Target, a flavodoxin-like domain-containing protein from Bacillota: MKIDIIYHSLTGCTKKVAQAIYDGLDSLKQWPDIPVAEKRLLDFKQKPECAAADYVALGYYVTQGSMDEQFQAWLPHLAGKRVFVFCTLAYFADSEHAFTAIRNGVNLVKAAGAEVIGSYVCNGALDPQMIEKFKRAAKTMGDGAVAREHAYTPEKGLRYELFKSHPTAAECALASERFNERLVLSERVAHLAAPGSHLQ

Starting design, an 84-residue minibinder: MAMLKLGNKEVTAEALEEDGKNYLIVLVAYSNDPEYVFEYRFPIDGGKDEEAIAGLREVLAKAGATDAEIERVAEEAREILRAR

Computed backbone of the complex, before any changes:
């Protein structure tokens, strides 16, 4: 089978997870019934094509609760593919914001005519340039609820410091494990339907 | 500070001095994007107030402000720049 890992990364967090998924494909060798003929790691910025891929792991950075518009416009290239959807965001991965962001990406991939075999969301570091923008916001924005959410405070600074280590090695390893398990299951289910199979 | 609330977003404009240079800082913040703010920095030194106001008008238009809202916020921003 042919596997493409395709990512759109702003600050490198999504790329880090995509790299771990790519590297983790080597563990598929433990399943002799799951032959990997080709694996590719593809940056969306290089305008990739995936026509020959059987499986795609698709990774996006979160902006406005979803993937960016250029990546959304490209999704029709995934029609007929089996897709694992993942994203990274500079917020807690167990938050409602994170759940909304991955749900939106899954729904967009489904609407493009792909089969979604699984999903994953993980925390990533906040861009240091964005921290500087939040500090300027604290000096210039008024007292509106939305404005205050984007203004730097010492309490938010503590959160940003915690985020510097994300995505962690454990978070990257889990992304790889989840993709491999969903790929193996998807292949074995398809094999049950193959002509001449006696597994029912 | 000049400000406009547009549903799930807020647009603000304020004068700010940084490192001896003066700017009109325009921010767009979305309630569904707590980790990101859109910032536009318009230089105002050398009599560039109206160029900065033109930039603010463009940001407000892209954010979906009506012509009346744009005129109100632009006039508030002019007053901020004059008073400094």
């Amino acid at each position: 089978m042919k596997i493409d890992i395709i990512y759109h990364s702003l600050t490198g967090c999504t790329k880090k997870v995509a790299q771990a998924i790519y590297d983790g494909l080597d563990s598929l060798k433990q399943w002799p019934d799951i032959p990997v003929a080709e694996k590719r790691l593809l940056d969306f910025k290089q305008k990739p094509e995936c026509a020959a891929a059987d499986y795609v792991a698709l990774g996006y950075y979160v902006t406005q609760g979803s993937m960016d518009e250029q990546f959304q416009a490209w999704l029709p290239h995934l029609a007929g593919k089996r897709v694992f959807v993942f994203c990274t965001l500079a917020y807690f991965a167990d938050s409602e914001h994170a759940f909304t962001a991955i749900r939106n990406g899954v729904n967009l991939v489904k609407a493009a005519g792909a089969e979604v075999i699984g999903s994953y969301v993980c925390n990533g570091a906040l861009d240091p340039q964005m921290i500087e923008k939040f500090k300027r916001a604290a000096k210039t924005m008024g007292d509106g609820a939305v404005a205050r959410e984007h203004a730097y405070t010492p309490e938010k600074g503590l959160r940003y410091e915690l985020f510097k280590s994300h995505p962690t090695a454990a978070e990257c390893a889990l992304a790889s494990e989840r993709f491999n398990e969903r790929l193996v299951l998807s292949e074995r289910v398809a094999h049950l339907a193959a002509p001449g199979s006696h597994l029912q | 500070m000049a400000m406009l609330k547009l549903g799930n977003k807020e647009v603000t404009a304020e004068a700010l001095e940084e490192d001896g240079k003066n700017y009109l800082i325009v921010l767009v913040a979305y309630s569904n994007d707590p980790e990101y703010v859109f910032e536009y920095r318009f230089p105002i030194d050398g009599g560039k107030d109206e160029e900065a106001i033109a930039g603010l008008r463009e940001v407000l238009a892209k954010a979906g402000a009506t012509d009346a809202e744009i005129e109100r916020v632009a006039e508030e921003a002019r007053e901020i720049l004059r008073a400094r």

The site combined a largely helical stretch of the target, from M130 to H150, with H97 and the loops around Q64 and A90. The binder's second and third strands lay against target residues between R136 and H150, and the following loop reached target Q64, H97 and F134. Its fourth strand passed target K133 and R136. All structures and binding effects described here were computed, not measured. Each design made replacements in the parent sequence, meaning the best-ranked binder up to that point.

## Design 1: Y30->S and E35->S

With Y30->S and E35->S on the binder, predicted binding was far down against the parent sequence. In the third strand, Y30 had rested on target Q64 and made a backbone hydrogen bond to target H150. In the loop, E35 had touched target A90 and hydrogen-bonded to H97. The variant could not be placed reliably on the target. Serine may have been too short to keep the side-chain contacts, although the loss could not be assigned to either position. Neither replacement was kept.

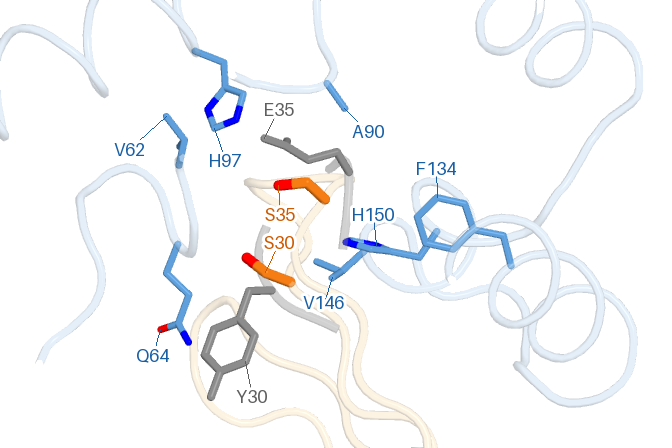
Y30->S and E35->S laid onto the parent pose, with old side chains gray, new ones orange, and target residues including Q64, A90 and H97 blue. The close-ups each come from a single predicted structure, whose polar contacts are dashed; the text follows the consensus of the predictions, so the two can differ.

## Design 2: M1->N and D33->L

When M1->N and D33->L were introduced, the complex was predicted to be weaker, and both were dropped. Binder M1 had contacted target G142, while the loop residue D33 had hydrogen-bonded to the backbone of target Q64. No dependable binding geometry emerged for the variant. Leucine resembles aspartate in size but has no polar side-chain atoms, so it may have suited this exposed backbone poorly. The replacement at M1 could also have contributed.

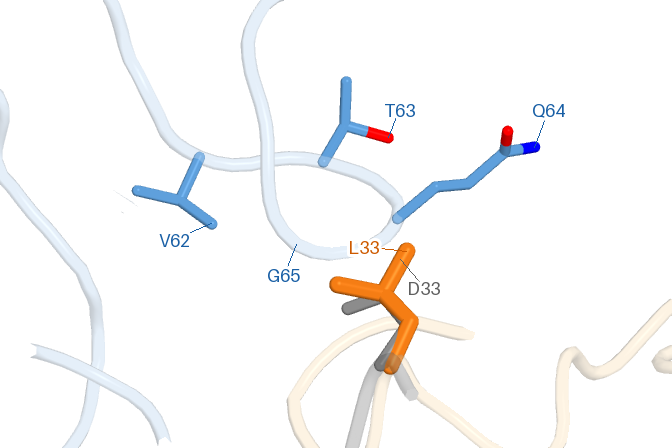
D33->L beside target V62, T63, Q64 and G65.

## Design 3: E35->W

E35->W seemed to diminish modelled affinity and was not retained. The tryptophan still met target A90 and H97 and extended to L89 and Y91, but the glutamate's hydrogen bond to H97 disappeared. Polar pairing apparently mattered more at this loop position than a wider contact surface.

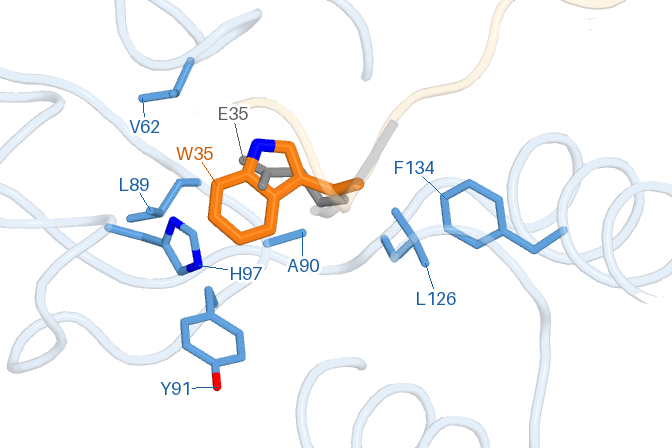
E35->W among target L89, A90, Y91 and H97.

## Design 4: S31->F

S31->F pushed predicted binding sharply downward, leaving the parent sequence unchanged. This loop serine had only grazed target V146 and E149, and the phenylalanine variant had no trustworthy modelled complex. A large ring may have crowded the site or disturbed the loop, but the sparse original contacts did not reveal the cause.

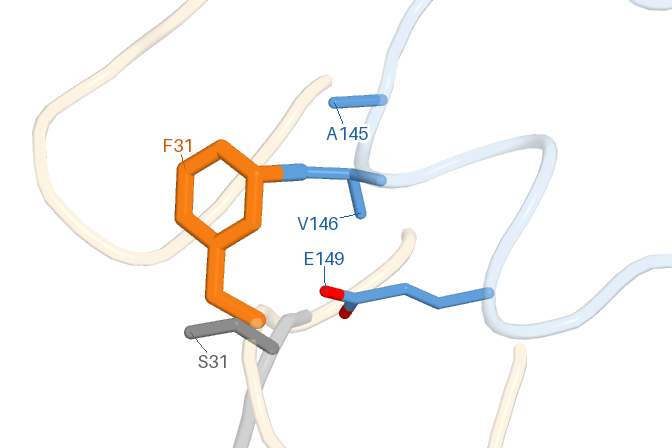
S31->F near target A145, V146 and E149.

## Design 5: T12->L and N32->H

Relative to the parent sequence, T12->L and N32->H made the computed interaction much weaker, and the pair was discarded. T12, in the second strand, had lain against target M141, and N32, in the loop, against target Q64. The variant's position on the target was uncertain. Both new side chains were bulkier and either might have fitted poorly, but their effects were not separated.

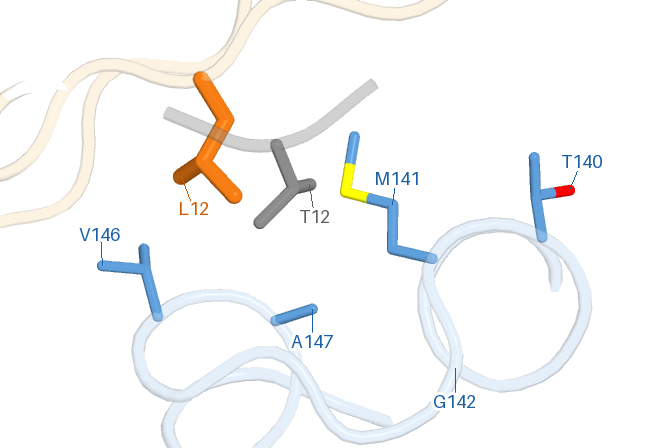
T12->L with target T140, M141, G142 and V146.

## Design 6: A29->F

With A29->F on the binder, predicted binding was up, and this design became the parent sequence. From the third strand, alanine had reached only target H150, whereas phenylalanine also covered M141, V146 and A147. Burial of this largely nonpolar patch was a plausible source of the gain. Elsewhere, binder E10 and T12 acquired hydrogen bonds to the target backbone at A145 and T140, respectively, while binder L16 lost contact with target R136.

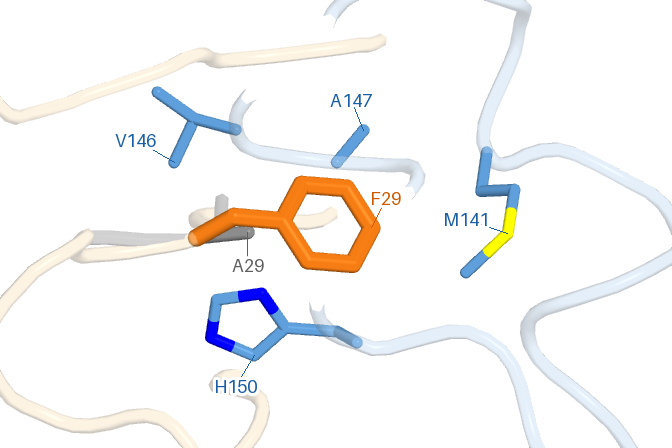
A29->F facing target M141, V146, A147 and H150.

## Design 7: E10->T

When E10->T was introduced, the modelled complex was much weaker, so glutamate stayed. From the second strand, E10 had lain along target G144 and V146 and hydrogen-bonded to the backbone of A145, V146 and A147. The variant yielded no reliable pose. The shorter threonine probably could not reach those backbone groups, on which this parent sequence seemed to depend.

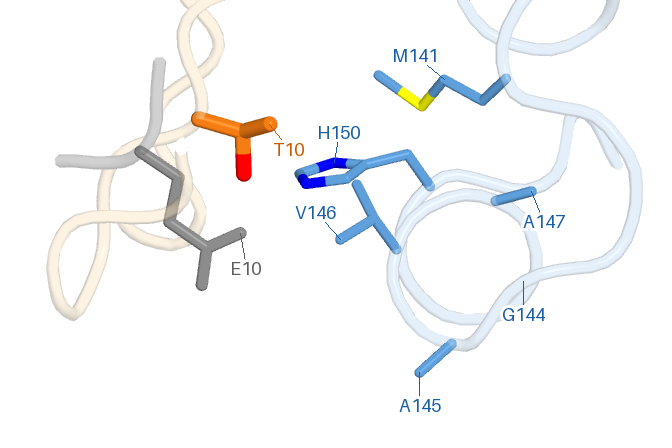
E10->T alongside target G144, A145, V146 and A147.

## Design 8: V37->L and F38->D

V37->L with F38->D seemed to enhance predicted affinity, and both were carried forward. At the end of the loop, L37 contacted target K133 and F134, as valine had. In the fourth strand, F38 had skimmed target T63 and Q64, and D38 remained only marginally in touch with Q64.

These local contacts explained little. Farther along the interface, binder N32 gained a backbone hydrogen bond to target H97, and binder D33 bonded to the backbone of target G65, while binder T12 lost its hold on target T140 and M141. The pair may have helped the loop settle against the target, but neither replacement could be credited alone.

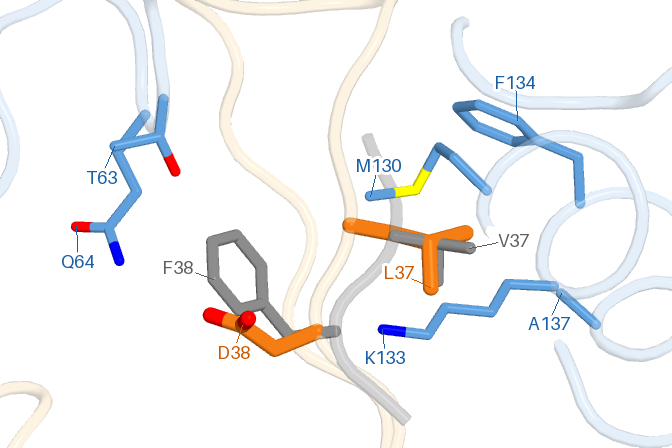
V37->L and F38->D with target T63, Q64, K133 and F134.

## Design 9: F29->Y, P34->E and L37->V

Together, F29->Y, P34->E and L37->V pushed computed binding steeply downward and were rejected. Y29 kept target A147 and H150 but lost M141 and V146, and V37 kept target F134 but lost K133. In the loop, P34 had rested on target H97, whereas E34 brought a negative charge close to target E149. Repulsion, loss of proline's rigidity and reduced nonpolar contact could each have played a part.

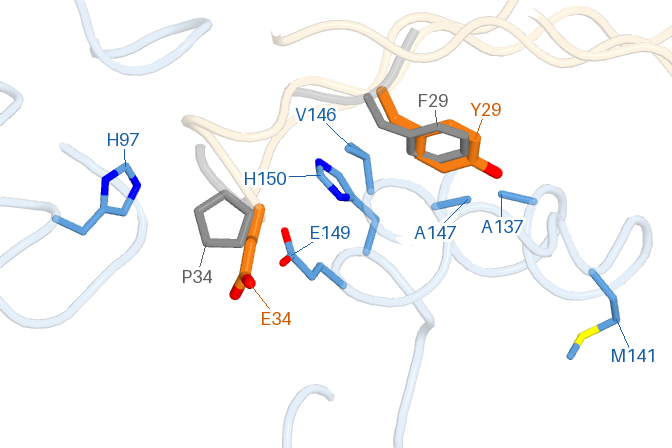
F29->Y and P34->E with target H97, M141, V146, E149 and H150.

## Design 10: E10->T

Relative to the parent sequence, which now carried L37 and D38, E10->T made the predicted interaction neither appreciably stronger nor weaker. It was not adopted. T10 merely brushed target V146, giving up the contact with G144 and the hydrogen bond to the A147 backbone. Meanwhile, binder E18, E35 and E39 gained contacts with target R136, Y160 and K133, respectively. The contrast with design 7 suggested that a better-seated loop had made E10 dispensable.

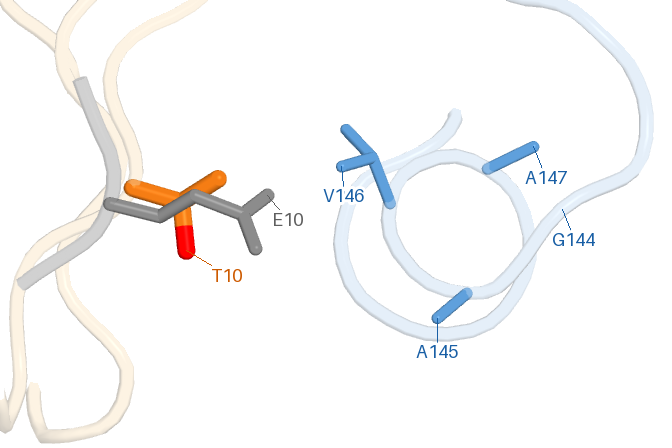
E10->T next to the target segment from G144 to A147.

## Design 11: E18->Y and E39->K

With E18->Y and E39->K on the binder, predicted binding fell far below that of the parent sequence, which was retained. E18, in the second strand, had formed a salt bridge with target K139, and E39, in the fourth, with target R136. Both bridges vanished, and the new side chains scarcely reached the target. Although binder R41 was no longer close to the like charge of target R136, this evidently did not compensate. The basic target helix appeared to favor acidic partners.

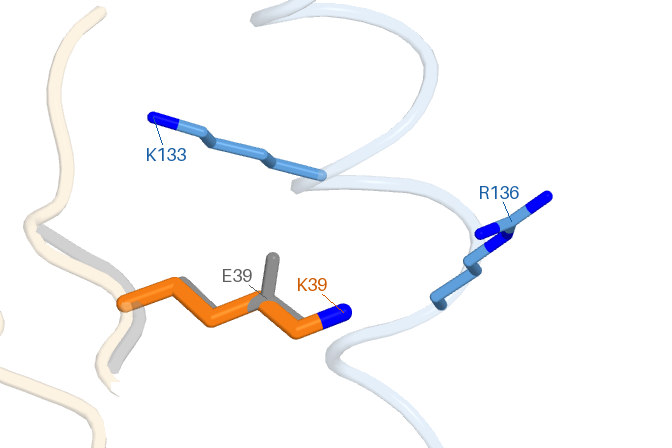
E39->K opposite target K133 and R136.

## Design 12: E18->W and N32->Q

When E18->W and N32->Q were introduced, the computed complex was weaker, and neither was kept. Q32 preserved the asparagine's hydrogen bonds to target Q64 and H97. W18 leaned on target R136 but gave up the salt bridge with K139, and binder I25 lost contact with target T140. The missing charge pair was the more visible explanation, though a cost from the longer glutamine could not be excluded.

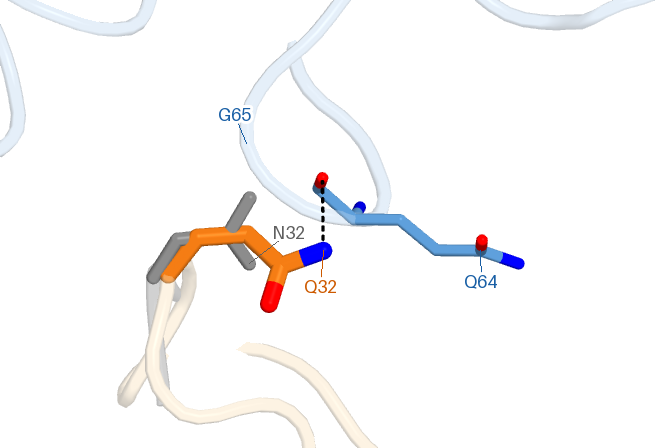
N32->Q beside target Q64 and G65.

## Design 13: F29->N and D33->Q

F29->N with D33->Q seemed to diminish predicted affinity greatly, and the parent sequence stood. N29 touched target A147 and H150 but no longer M141 or V146. Q33 still bonded to the backbone of target Q64 and G65, yet lost the hydrogen bonds to H97 and H150. Nearby, binder E35 gained a hydrogen bond to target H97 but parted from Y91, R159 and Y160. A polar amide beside a nonpolar patch and a shifted loop were both plausible causes.

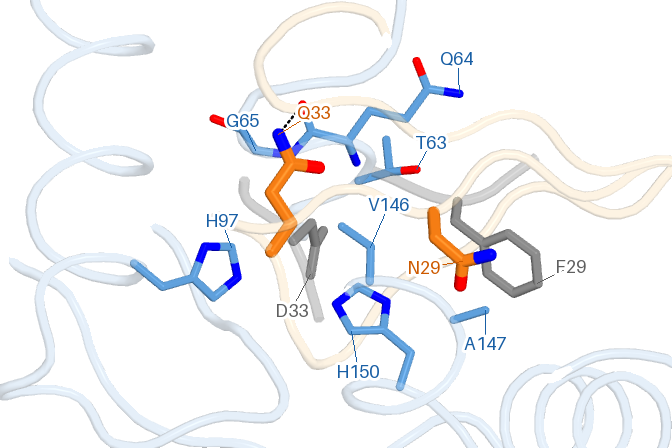
F29->N and D33->Q with target Q64, G65, H97, A147 and H150.

## Design 14: T12->Y, E14->R and S31->Y

T12->Y, E14->R and S31->Y pushed modelled binding downward and were set aside. In the second strand, Y12 reached target G142, and R14 added a hydrogen bond to the backbone of target T140. In the loop, Y31 contacted target V146, as serine had. However, hydrogen bonds were lost between binder E10 and target A147, and between binder Y36 and target H150. The larger side chains may have gained local contacts at the expense of the overall fit.

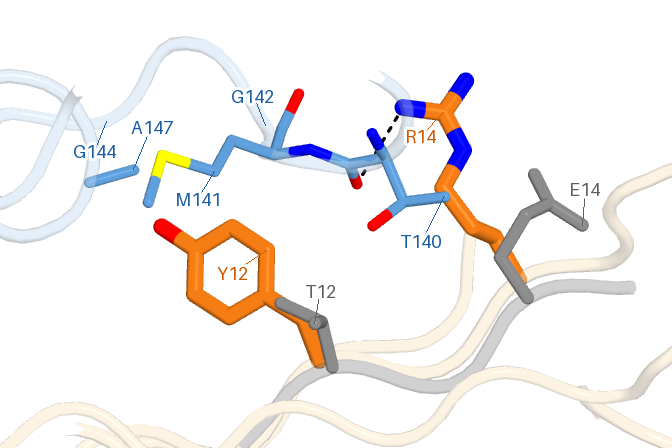
T12->Y and E14->R near target T140, M141 and G142.

## Design 15: E10->T, F29->A and R41->L

Relative to the parent sequence, E10->T, F29->A and R41->L made the predicted interaction stronger, and all were kept. T10 retained only target V146, and A29 only target H150. In the fourth strand, R41 had held a positive charge near target R136, whereas the neutral L41 hardly touched it. Binder L16 and I25 now packed against R136, and binder E18 moved its salt bridge from target K139 to R136.

E10->T alone had been about neutral in this parent sequence, and F29->A reversed an earlier gain. Relief of repulsion at target R136 was therefore the likeliest explanation, although R41->L was never examined alone.

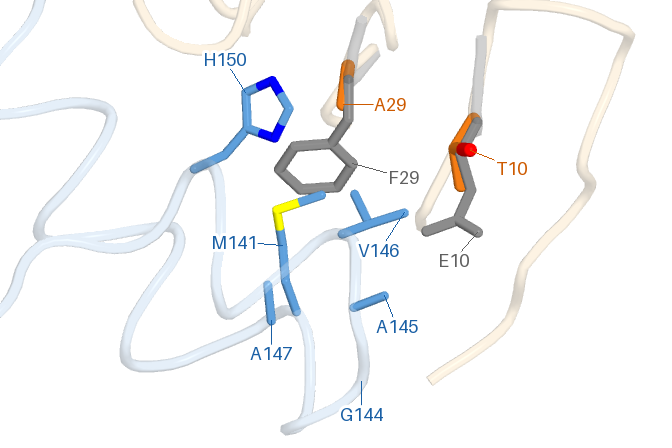
E10->T and F29->A with target M141, V146, A147 and H150.

## Final sequence and target preferences

Design 15 was the best overall and ranked far above the starting design, from which it differed by E10->T, V37->L, F38->D and R41->L. Its interface was predicted with confidence.

Final sequence: MAMLKLGNKTVTAEALEEDGKNYLIVLVAYSNDPEYLDEYLFPIDGGKDEEAIAGLREVLAKAGATDAEIERVAEEAREILRAR

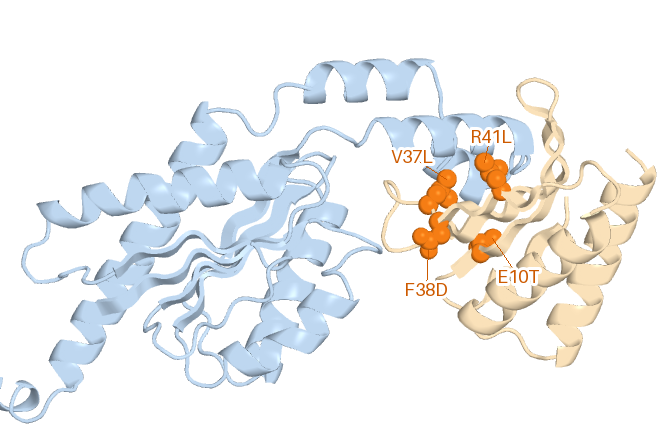
The final complex, with the target pale blue, the binder pale orange, and side chains that differ from the starting design as orange spheres.

The predictions favored a binder that met the target's basic helix around R136 with acidic and nonpolar side chains. Binder E18 and E39 supplied salt bridges, L16 and I25 supplied packing, and position 41 was uncharged. Binder L27 covered target A137 and M141, while L37, which arrived together with D38, lay against target K133, F134 and H150.

The binder loop carried the rest of the interface. Its favored form had short polar residues, N32 and D33, against the target backbone around Q64, with Y30 and Y36 packed alongside. Binder P34 rested on target H97, and E35 paired with target R159. Positions 10 and 29 depended on context: glutamate and phenylalanine each helped in an earlier background, but the best design did without them.

The predictions disfavored large aromatic residues at binder positions 31 and 35. On the less direct evidence of combined replacements, they also argued against removing the acids at 18, 33 and 39, placing tyrosine or asparagine at 29, or setting a negative charge at 34 beside target E149.